# Fitting an antibody Fv to an enamine/imine deaminase

The site on this Actinomycetes enamine/imine deaminase is mostly loops, with acidic and basic side chains interspersed among prolines and alanines. A binder must cover the nonpolar patches while compensating nearby charges for the water it displaces.

Target sequence: MTVQRAEKIATSPDWYVPYKISQAIKANGLIHVSGQAGIDERGRTVSDEFLAQGRQAFANIRRVLAEAGADLDDVVKVGIFVTDMAANLDKVIALRGEFLSEPYPADTLLEVSALARPDWQIEVEVTALAR

Starting Fv: VH: QVQLVQSGAEVKKPGASVKVSCKASGYTFTSYYMHWVRQAPGQGLEWMGRIKPKHGLTKYAPRLQDRVTMTRDTSTSTVYMELSSLRSEDTAVYYCAREDKAGSLDYWGQGTTVTVSS VL: DVVMTQSPLSLPVTLGQPASISCKSSQSEPFFPDGGSLHWFQQRPGQSPRRLIYKLDNRTSGVPDRFSGSGSGTDFTLKISRVEAEDVGVYYCMQQTTWGTTFGQGTRLEIK

Structure prediction before any mutation:
């Protein structure tokens, strides 16, 4: 069995260059997308509102997947990390319904004490099937 | 509507400790970091540390970490800053300040004057 | 540790004229290439500090539009387009990250 070479996936601009991470890596039939926060292509947090950050995080995932010829329908695993579960669990469920569909991906949802920036309220990572 | 009300002025001798309180109202106390910042007479602002009231996790300025302790009482929505082994250079106004969801300090207490003199 | 350096430290300004305050960090912050860790505060004589600008260029509610922030990398600027008498005070930049918080040494704005 031949292991395929890992392929870096990047948008233009690539908002993760300063952080020394790839936006995604494609290998062995899977696309591994780095956790996306609610930031625009300049790295600015788009809003102080949880739902707006969540929508932007999913929009970033969609844009990264498109560079690999995939979309959100190819997602098989989601990781969701939030800083305030009690305030936002209903919004997480709404976000899944807005961006994902049946059969819904496998999922991990966690509360964390902080994300990498003080104003980040949600971060979303995915694994998707390559086409 | 957010209010941060601090305890009154203190006069202390070198070597003593001081404990300053900051009572919060008008928001969900446990959901926001609280910072402490001090200002010596005629000087600039110096960050001392922060606490998250939900779980009590703290981070202190390296210069002060051996002498400062921050605690909270969630039943009274109050944060405390205690500074031990006081020196004359600890004479300052001590402020509490709330970190909002933007990651900035949006509301400040009125300040507490601590005077350390022999 | 990061050092935030403001210039000038004393800024005498004629009423109605513009003012500009520089704030430089000793090193870039890789998680904030857009300057989103940088905030500005005003302290009027005898008062607690109040927030003016947060995350580089966002005005706090109630702050007049003559105040603006800008910058990138390690270099940041607060501008007042036309100085008014109530603008007298000391201005501080602050870098706020998950790892720590640092204030500049302050710029005293005075009417000459």
């Amino acid at each position: 069995m031949t292991v395929q070479r890992a392929e870096k996936i990047a948008t233009s601009p690539d908002w993760y260059v300063p952080y020394k991470i790839s936006q995604a890596i494609k290998a062995n039939g899977l696309i591994h997308v780095s956790g996306q926060a609610g930031i625009d292509e300049r790295g600015r947090t788009v809003s102080d509102e949880f739902l707006a950050q969540g929508r932007q995080a999913f929009a970033n995932i969609r844009r990264v997947l498109a560079e690999a010829g995939a979309d959100l329908d190819d997602v098989v695993k989601v990781g969701i990390f939030v800083t305030d579960m009690a305030a936002n669990l209903d919004k997480v469920i709404a976000l899944r319904g807005e961006f994902l569909s049946e059969p819904y991906p496998a999922d991990t949802l966690l509360e964390v004490s902080a994300l990498a920036r003080p104003d980040w309220q949600i971060e979303v990572e995915v694994t998707a099937l390559a086409r | 509507q957010v209010q941060l009300v601090q305890s009154g002025a203190e006069v202390k001798k070198p070597g003593a400790s001081v404990k300053v309180s900051c009572k919060a109202s008008g928001y969900t106390f446990t959901s926001y970091y609280m910072h402490w910042v001090r200002q010596a007479p005629g000087q600039g602002l110096e960050w001392m540390g922060r606490i998250k009231p939900k779980h009590g996790l703290t981070k202190y300025a390296p210069r002060l970490q051996d002498r400062v302790t921050m605690t909270r009482d969630t039943s009274t929505s109050t944060v405390y800053m205690e500074l031990s082994s006081l020196r004359s250079e600890d004479t300052a106004v001590y402020y509490c300040a709330r970190e909002d969801k933007a990651g900035s300090l949006d509301y400040w207490g009125q300040g507490t004057t601590v005077t350390v003199s022999s | 540790d990061v050092v935030m350096t403001q210039s000038p430290l004393s800024l005498p300004v004629t009423l109605g004229q513009p003012a500009s305050i520089s704030c430089k960090s000793s090193q870039s912050e890789p998680f904030f290439p857009d300057g989103g860790s940088l905030h500005w505060f005003q302290q009027r004589p005898g008062q607690s500090p109040r927030r003016l600008i947060y995350k580089l260029d966002n005005r706090t509610s109630g702050v007049p539009d003559r105040f603006s922030g800008s910058g990138s990398g390690t270099d940041f600027t607060l501008k007042i387009s036309r100085v008014e008498a109530e603008d007298v005070g000391v201005y501080y930049c602050m870098q706020q990250t998950t790892w720590g918080t640092t204030f500049g040494q302050g710029t005293r704005l005075e009417i000459k």

All structures and outcomes here are computed, not measured. Numbering runs sequentially along each chain, and heavy-chain and light-chain residues belong to the binder.

## Trial 1

Looking at heavy-chain p.Lys101Pro + light-chain p.Phe32Pro + light-chain p.Asp34Leu, the predicted binding verdict is strongly unfavorable. Beforehand, light-chain Phe32 rests against target Arg117 and Pro118, while light-chain Asp34 forms a salt bridge with target Arg117. The variant cannot be placed reliably, so its contacts are unknown, though the prolines may distort their loops. The starting design remains the running best.

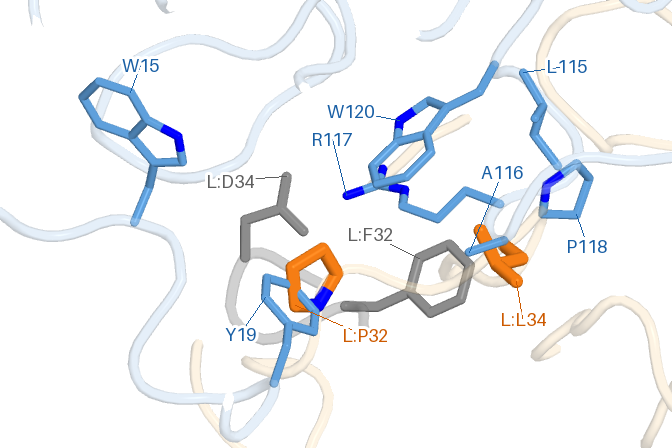
Light-chain p.Asp34Leu + p.Phe32Pro, overlaid on the earlier pose near target Tyr19, Arg117 and Pro118, with old side chains gray, new ones orange and target residues blue. Dashes in these pictures mark polar contacts in a single prediction; a bond that most other predictions lack is treated as absent in the text.

## Trial 2

The predicted outcome for heavy-chain p.His55Tyr + light-chain p.Ser37Leu, compared with the running best, is a gain. Heavy-chain His55 only grazes target Ser113, whereas tyrosine hydrogen-bonds to target Glu111. Light-chain Ser37 has no stable partner, but leucine meets the nonpolar ring of target Pro118. Together these apparently outweigh a lost salt bridge between light-chain Asp57 and target Arg44. Both replacements carry forward.

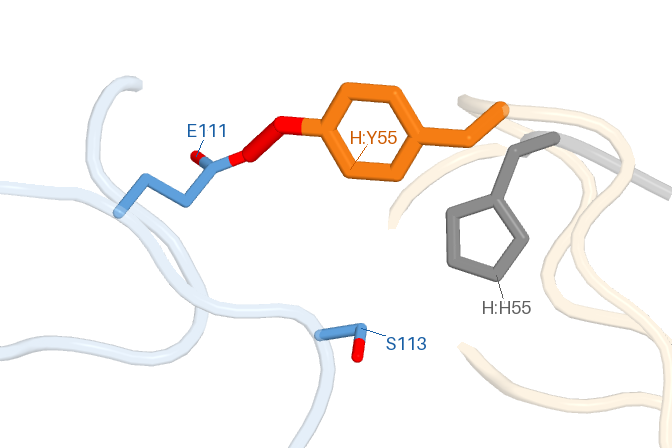
Heavy-chain p.His55Tyr with target Glu111 and Ser113.

## Trial 3

Once heavy-chain p.Tyr55His + p.Glu99Arg is introduced, the modelled interaction weakens sharply. The tyrosine that bonds to target Glu111 is removed, and a charge is reversed beside target Pro118. Either could matter, but no trustworthy pose emerges. Neither is kept.

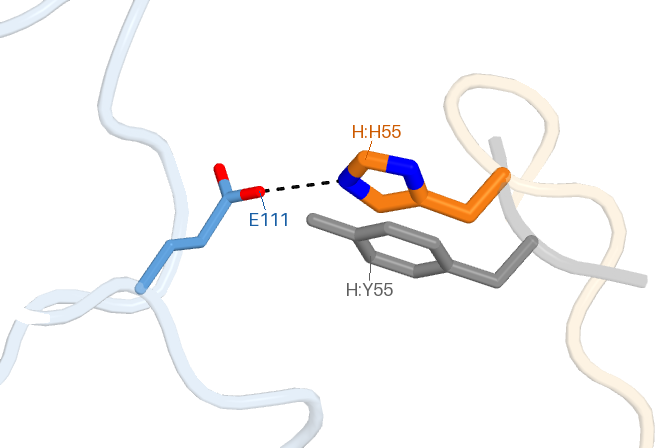
Heavy-chain p.Tyr55His with target Glu111.

## Trial 4

The model says light-chain p.Phe32Glu + p.Lys55Asn greatly weakens the interface. The pair removes a ring lying against target Arg117 and a lysine bridging target Asp48 and Asp119. A more negative binder may suit those aspartates poorly, although the new pose is too uncertain to tell. The running best stands.

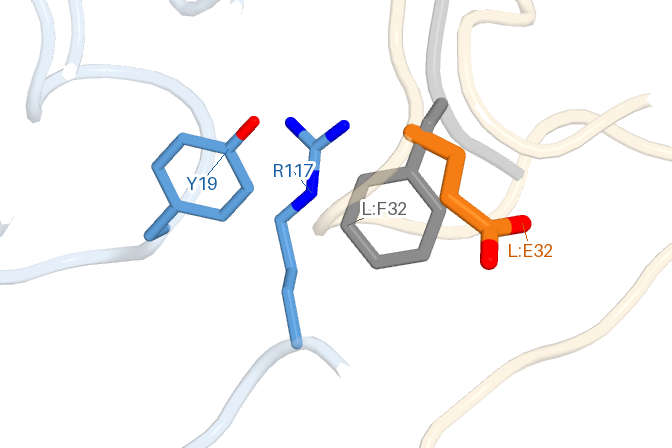
Light-chain p.Phe32Glu with target Tyr19 and Arg117.

## Trial 5

For heavy-chain p.Glu99Gln + light-chain p.Gln96Asn, the computed verdict is favorable. Heavy-chain position 99 skims target Pro118 before and after, while the shorter light-chain Asn96 eases away from it. Elsewhere, light-chain Phe31 gains packing against target Arg117, and light-chain Phe32 gains a backbone hydrogen bond to target Tyr19 and contact with target Gly43. The benefit may therefore be indirect, through a resettled loop. Both replacements are kept.

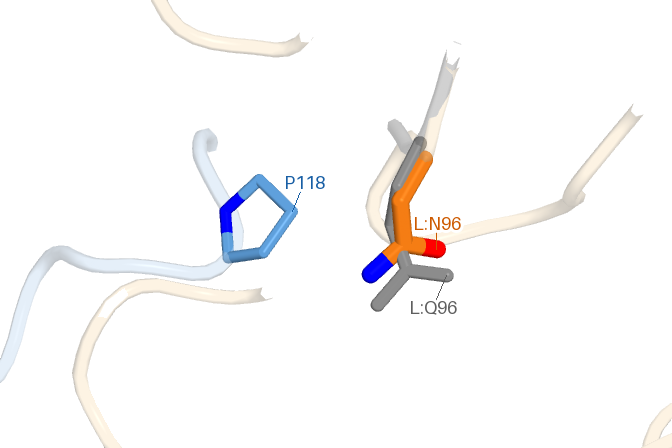
Light-chain p.Gln96Asn with target Pro118.

## Trial 6

Against the running best, heavy-chain p.Leu57His + light-chain p.Thr98Tyr is a predicted loss. Heavy-chain position 57 stays peripheral. Light-chain Thr98 hydrogen-bonds to the backbone of target Leu115 and Ala116; tyrosine, probably too long to do so, instead leans on target Ala114. The contacts gained in trial 5 also disappear, and the pair is dropped.

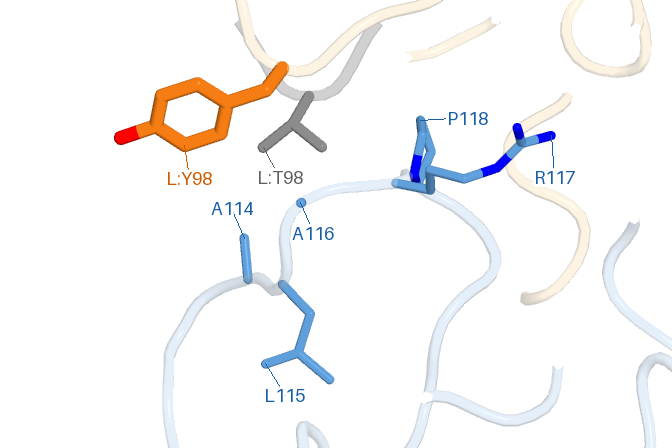
Light-chain p.Thr98Tyr with target Ala114, Leu115 and Ala116.

## Trial 7

With heavy-chain p.Tyr55Leu + p.Lys101Ser in place, predicted binding weakens greatly. Leucine keeps neither the tyrosine's hydrogen bond to target Glu111 nor its packing against target Ser113. Serine trades the lysine's salt bridge with target Asp84 and packing against target Gln121 for glancing contacts. Both losses plausibly contribute, and neither replacement stays.

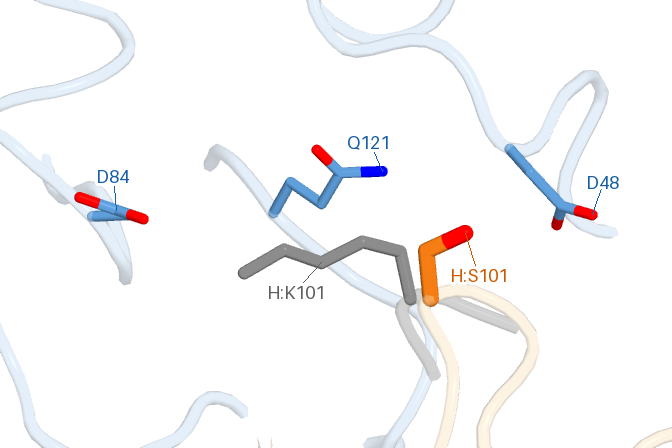
Heavy-chain p.Lys101Ser with target Asp48, Asp84 and Gln121.

## Trial 8

According to the model, heavy-chain p.Tyr55Arg + light-chain p.Phe31Val weakens the interface. Despite its complementary charge, arginine does not take over the bond to target Glu111. Valine gives up the phenylalanine's contacts with target Tyr19, Ala116 and Arg117, and heavy-chain Lys101 loses its bridge to target Asp84. The running best is unchanged.

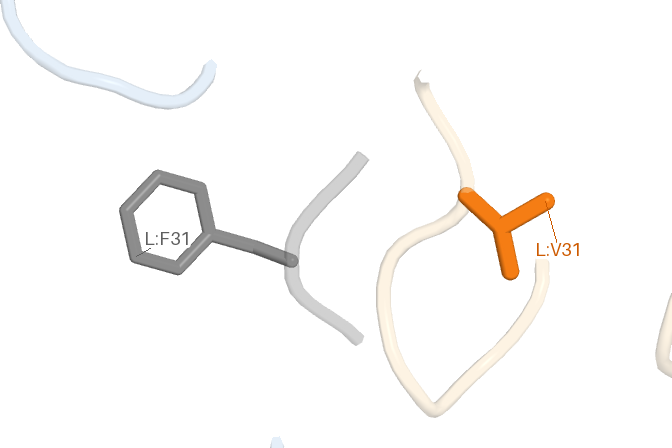
Light-chain p.Phe31Val, with the earlier binder overlaid on the new pose.

## Trial 9

Looking at heavy-chain p.Tyr33Asp + light-chain p.Phe31Met, the predicted verdict is favorable. Aspartate abandons faint contacts with target Ser113 and Ala114. Methionine only brushes target Pro18 and Tyr19, engaging less than phenylalanine does. Heavy-chain Lys52 gains a hydrogen bond to the backbone of target Ser113, but otherwise the contacts do not explain the gain. Both replacements carry forward.

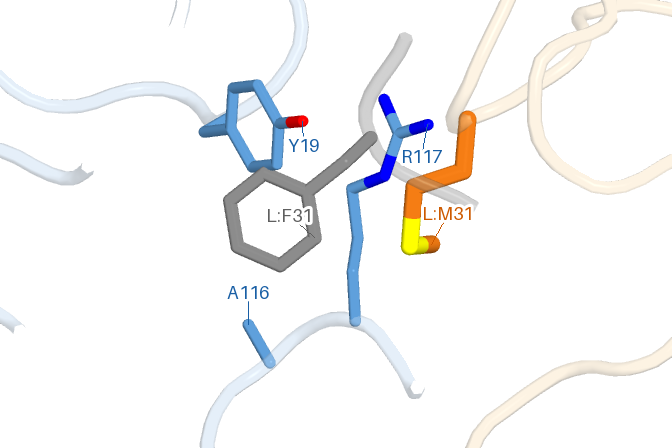
Light-chain p.Phe31Met with target Tyr19, Ala116 and Arg117.

## Trial 10

The computed outcome for light-chain p.Leu37Gly + p.Asn96Gln, relative to the running best, is a large loss. Glycine removes the leucine's packing against target Arg117 and Pro118, while light-chain position 96 remains marginal. Light-chain Thr98 also loses its hydrogen bond to target Ala116, suggesting a looser hold on that loop. Neither replacement is retained.

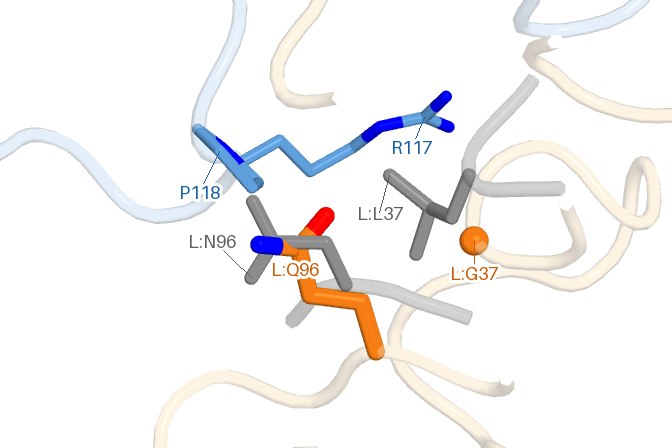
Light-chain p.Leu37Gly + p.Asn96Gln with target Arg117 and Pro118.

## Trial 11

Once heavy-chain p.Ala102Gly + light-chain p.Asn96Phe + light-chain p.Thr97Leu is introduced, the modelled interaction weakens markedly. Glycine, like alanine, skims target Asp48 and Asp119. Phenylalanine packs against target Pro118, while leucine loses touch with it. Light-chain Phe32 leaves target Tyr19, and light-chain Asp34 switches its salt bridge from target Arg117 to Arg44, so added bulk may displace the neighbouring loop. The variant is set aside.

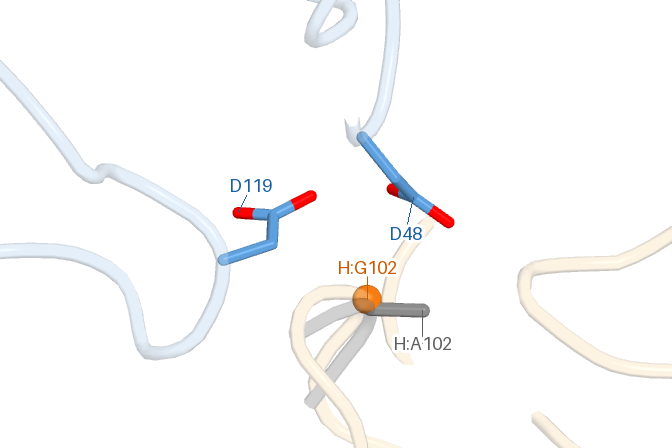
Heavy-chain p.Ala102Gly with target Asp48 and Asp119.

## Trial 12

The model says heavy-chain p.Tyr55Gly + light-chain p.Phe32Leu weakens the interface. Tyrosine engages target Glu111 and Ser113, and phenylalanine covers target Tyr19 and Arg117. Neither successor holds a lasting contact, perhaps for lack of reach and flat surface. Both rings stay in the running best.

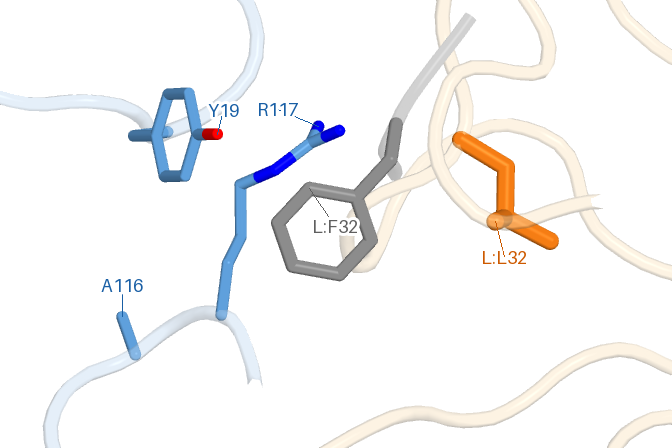
Light-chain p.Phe32Leu with target Tyr19, Ala116 and Arg117.

## Trial 13

For heavy-chain p.Tyr55Phe + light-chain p.Leu56Val, the predicted verdict is unfavorable. Phenylalanine merely grazes target Glu111, losing the hydrogen bond and the packing against target Ser113. Light-chain position 56 has no regular partner either way. The missing hydroxyl is the likelier cause, though it is not tested alone. Neither replacement is kept.

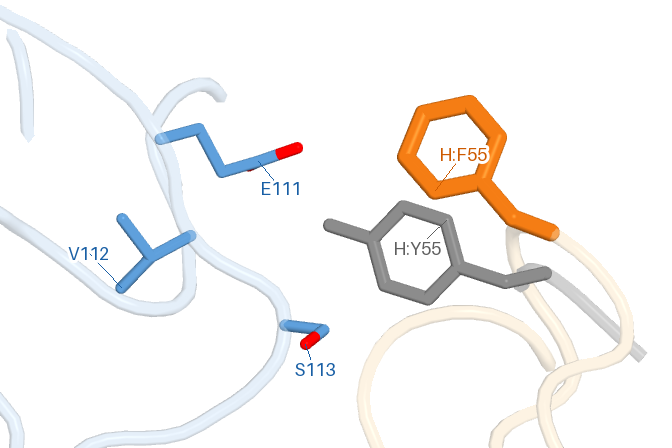
Heavy-chain p.Tyr55Phe with target Glu111, Val112 and Ser113.

## Trial 14

Compared with the running best, heavy-chain p.Gly103Ala + light-chain p.Glu29Asp + light-chain p.Lys55Tyr is a computed gain. Alanine's methyl group turns faint contact with target Pro118 and Asp119 into packing. Light-chain position 29 stays out of contact. Tyrosine exchanges the lysine's salt bridges for packing against target Thr45, Asp48 and Asp119, plus a hydrogen bond to the last.

Light-chain Met31 also gains a backbone hydrogen bond to target Tyr19. The closer fit seems to offset the lost bridge from light-chain Asp34 to target Arg117 and the approach of heavy-chain Asp100 to the like-charged target Asp48. All three replacements carry forward.

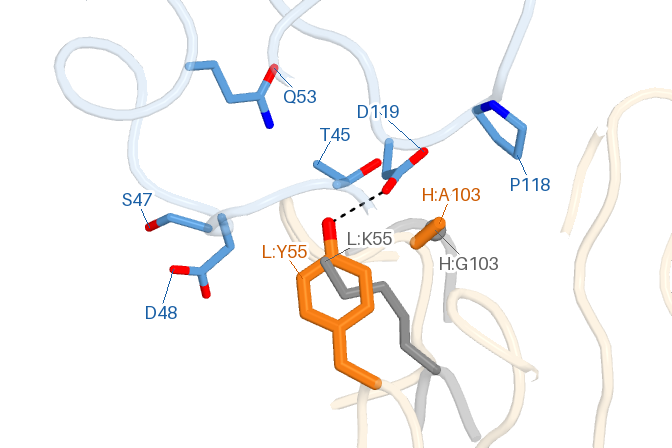
Light-chain p.Lys55Tyr + heavy-chain p.Gly103Ala with target Thr45, Asp48, Pro118 and Asp119.

## Trial 15

With heavy-chain p.Tyr55Gly + light-chain p.Met31Phe + light-chain p.Thr97Ser introduced, predicted binding weakens sharply. Glycine forfeits the contacts with target Glu111 and Ser113. Phenylalanine retains target Tyr19 and reaches target Trp120, but lacks the methionine's backbone hydrogen bond to target Arg117. Serine, like threonine, brushes target Pro118, while neighbouring light-chain Thr98 loses its bond to target Ala116. These effects cannot be separated, and the running best stands.

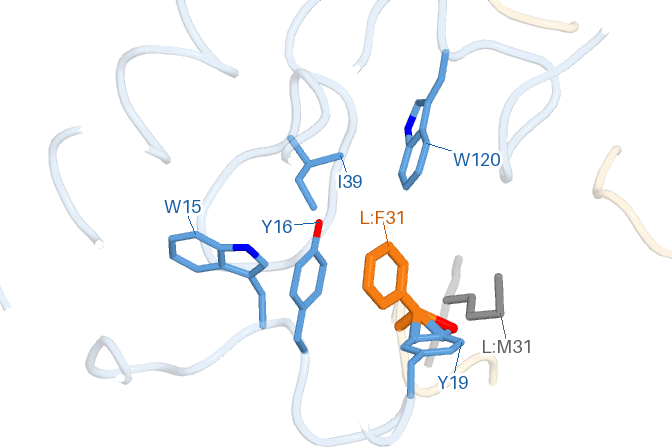
Light-chain p.Met31Phe with target Trp15, Tyr19 and Trp120.

## What this target wants

The overall best is the trial 14 design, which has a confidently modelled interface and is predicted to bind far better than the start.

Final Fv: VH: QVQLVQSGAEVKKPGASVKVSCKASGYTFTSYDMHWVRQAPGQGLEWMGRIKPKYGLTKYAPRLQDRVTMTRDTSTSTVYMELSSLRSEDTAVYYCARQDKAASLDYWGQGTTVTVSS VL: DVVMTQSPLSLPVTLGQPASISCKSSQSDPMFPDGGLLHWFQQRPGQSPRRLIYYLDNRTSGVPDRFSGSGSGTDFTLKISRVEAEDVGVYYCMQNTTWGTTFGQGTRLEIK

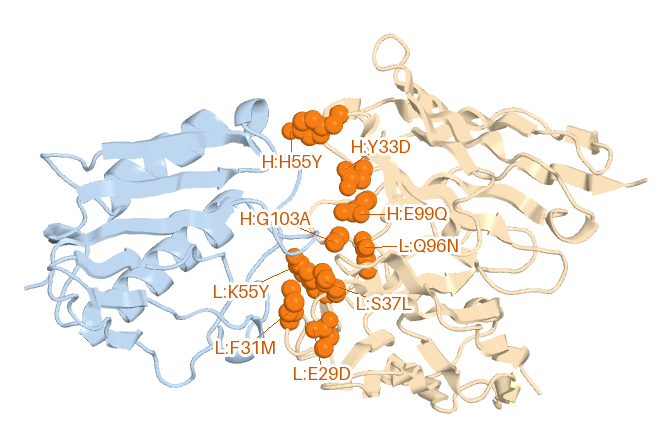
The final complex, with the target pale blue, the binder pale orange and side chains that differ from the start as orange spheres.

At target Glu111, the predictions favor a salt bridge from heavy-chain Lys54 and a hydrogen bond from heavy-chain Tyr55. Every variant replacing that tyrosine fares worse, although always alongside other changes.

Along target Ala116 to Asp119, they favor close packing with well-placed hydroxyls: alanine at heavy-chain 103 and, on the light chain, an aromatic ring at 32, leucine at 37, tyrosine at 55 and threonine at 98. Light-chain Met31 holds target Tyr19, and light-chain Asp57 pairs with target Arg44. Some salt bridges appear expendable when packing and hydrogen bonds improve.

With the caution that replacements come in groups, the predictions argue against prolines at heavy-chain 101 and light-chain 32, extra bulk at light-chain 96 to 98, and trimming side chains that pack against the target down to glycine.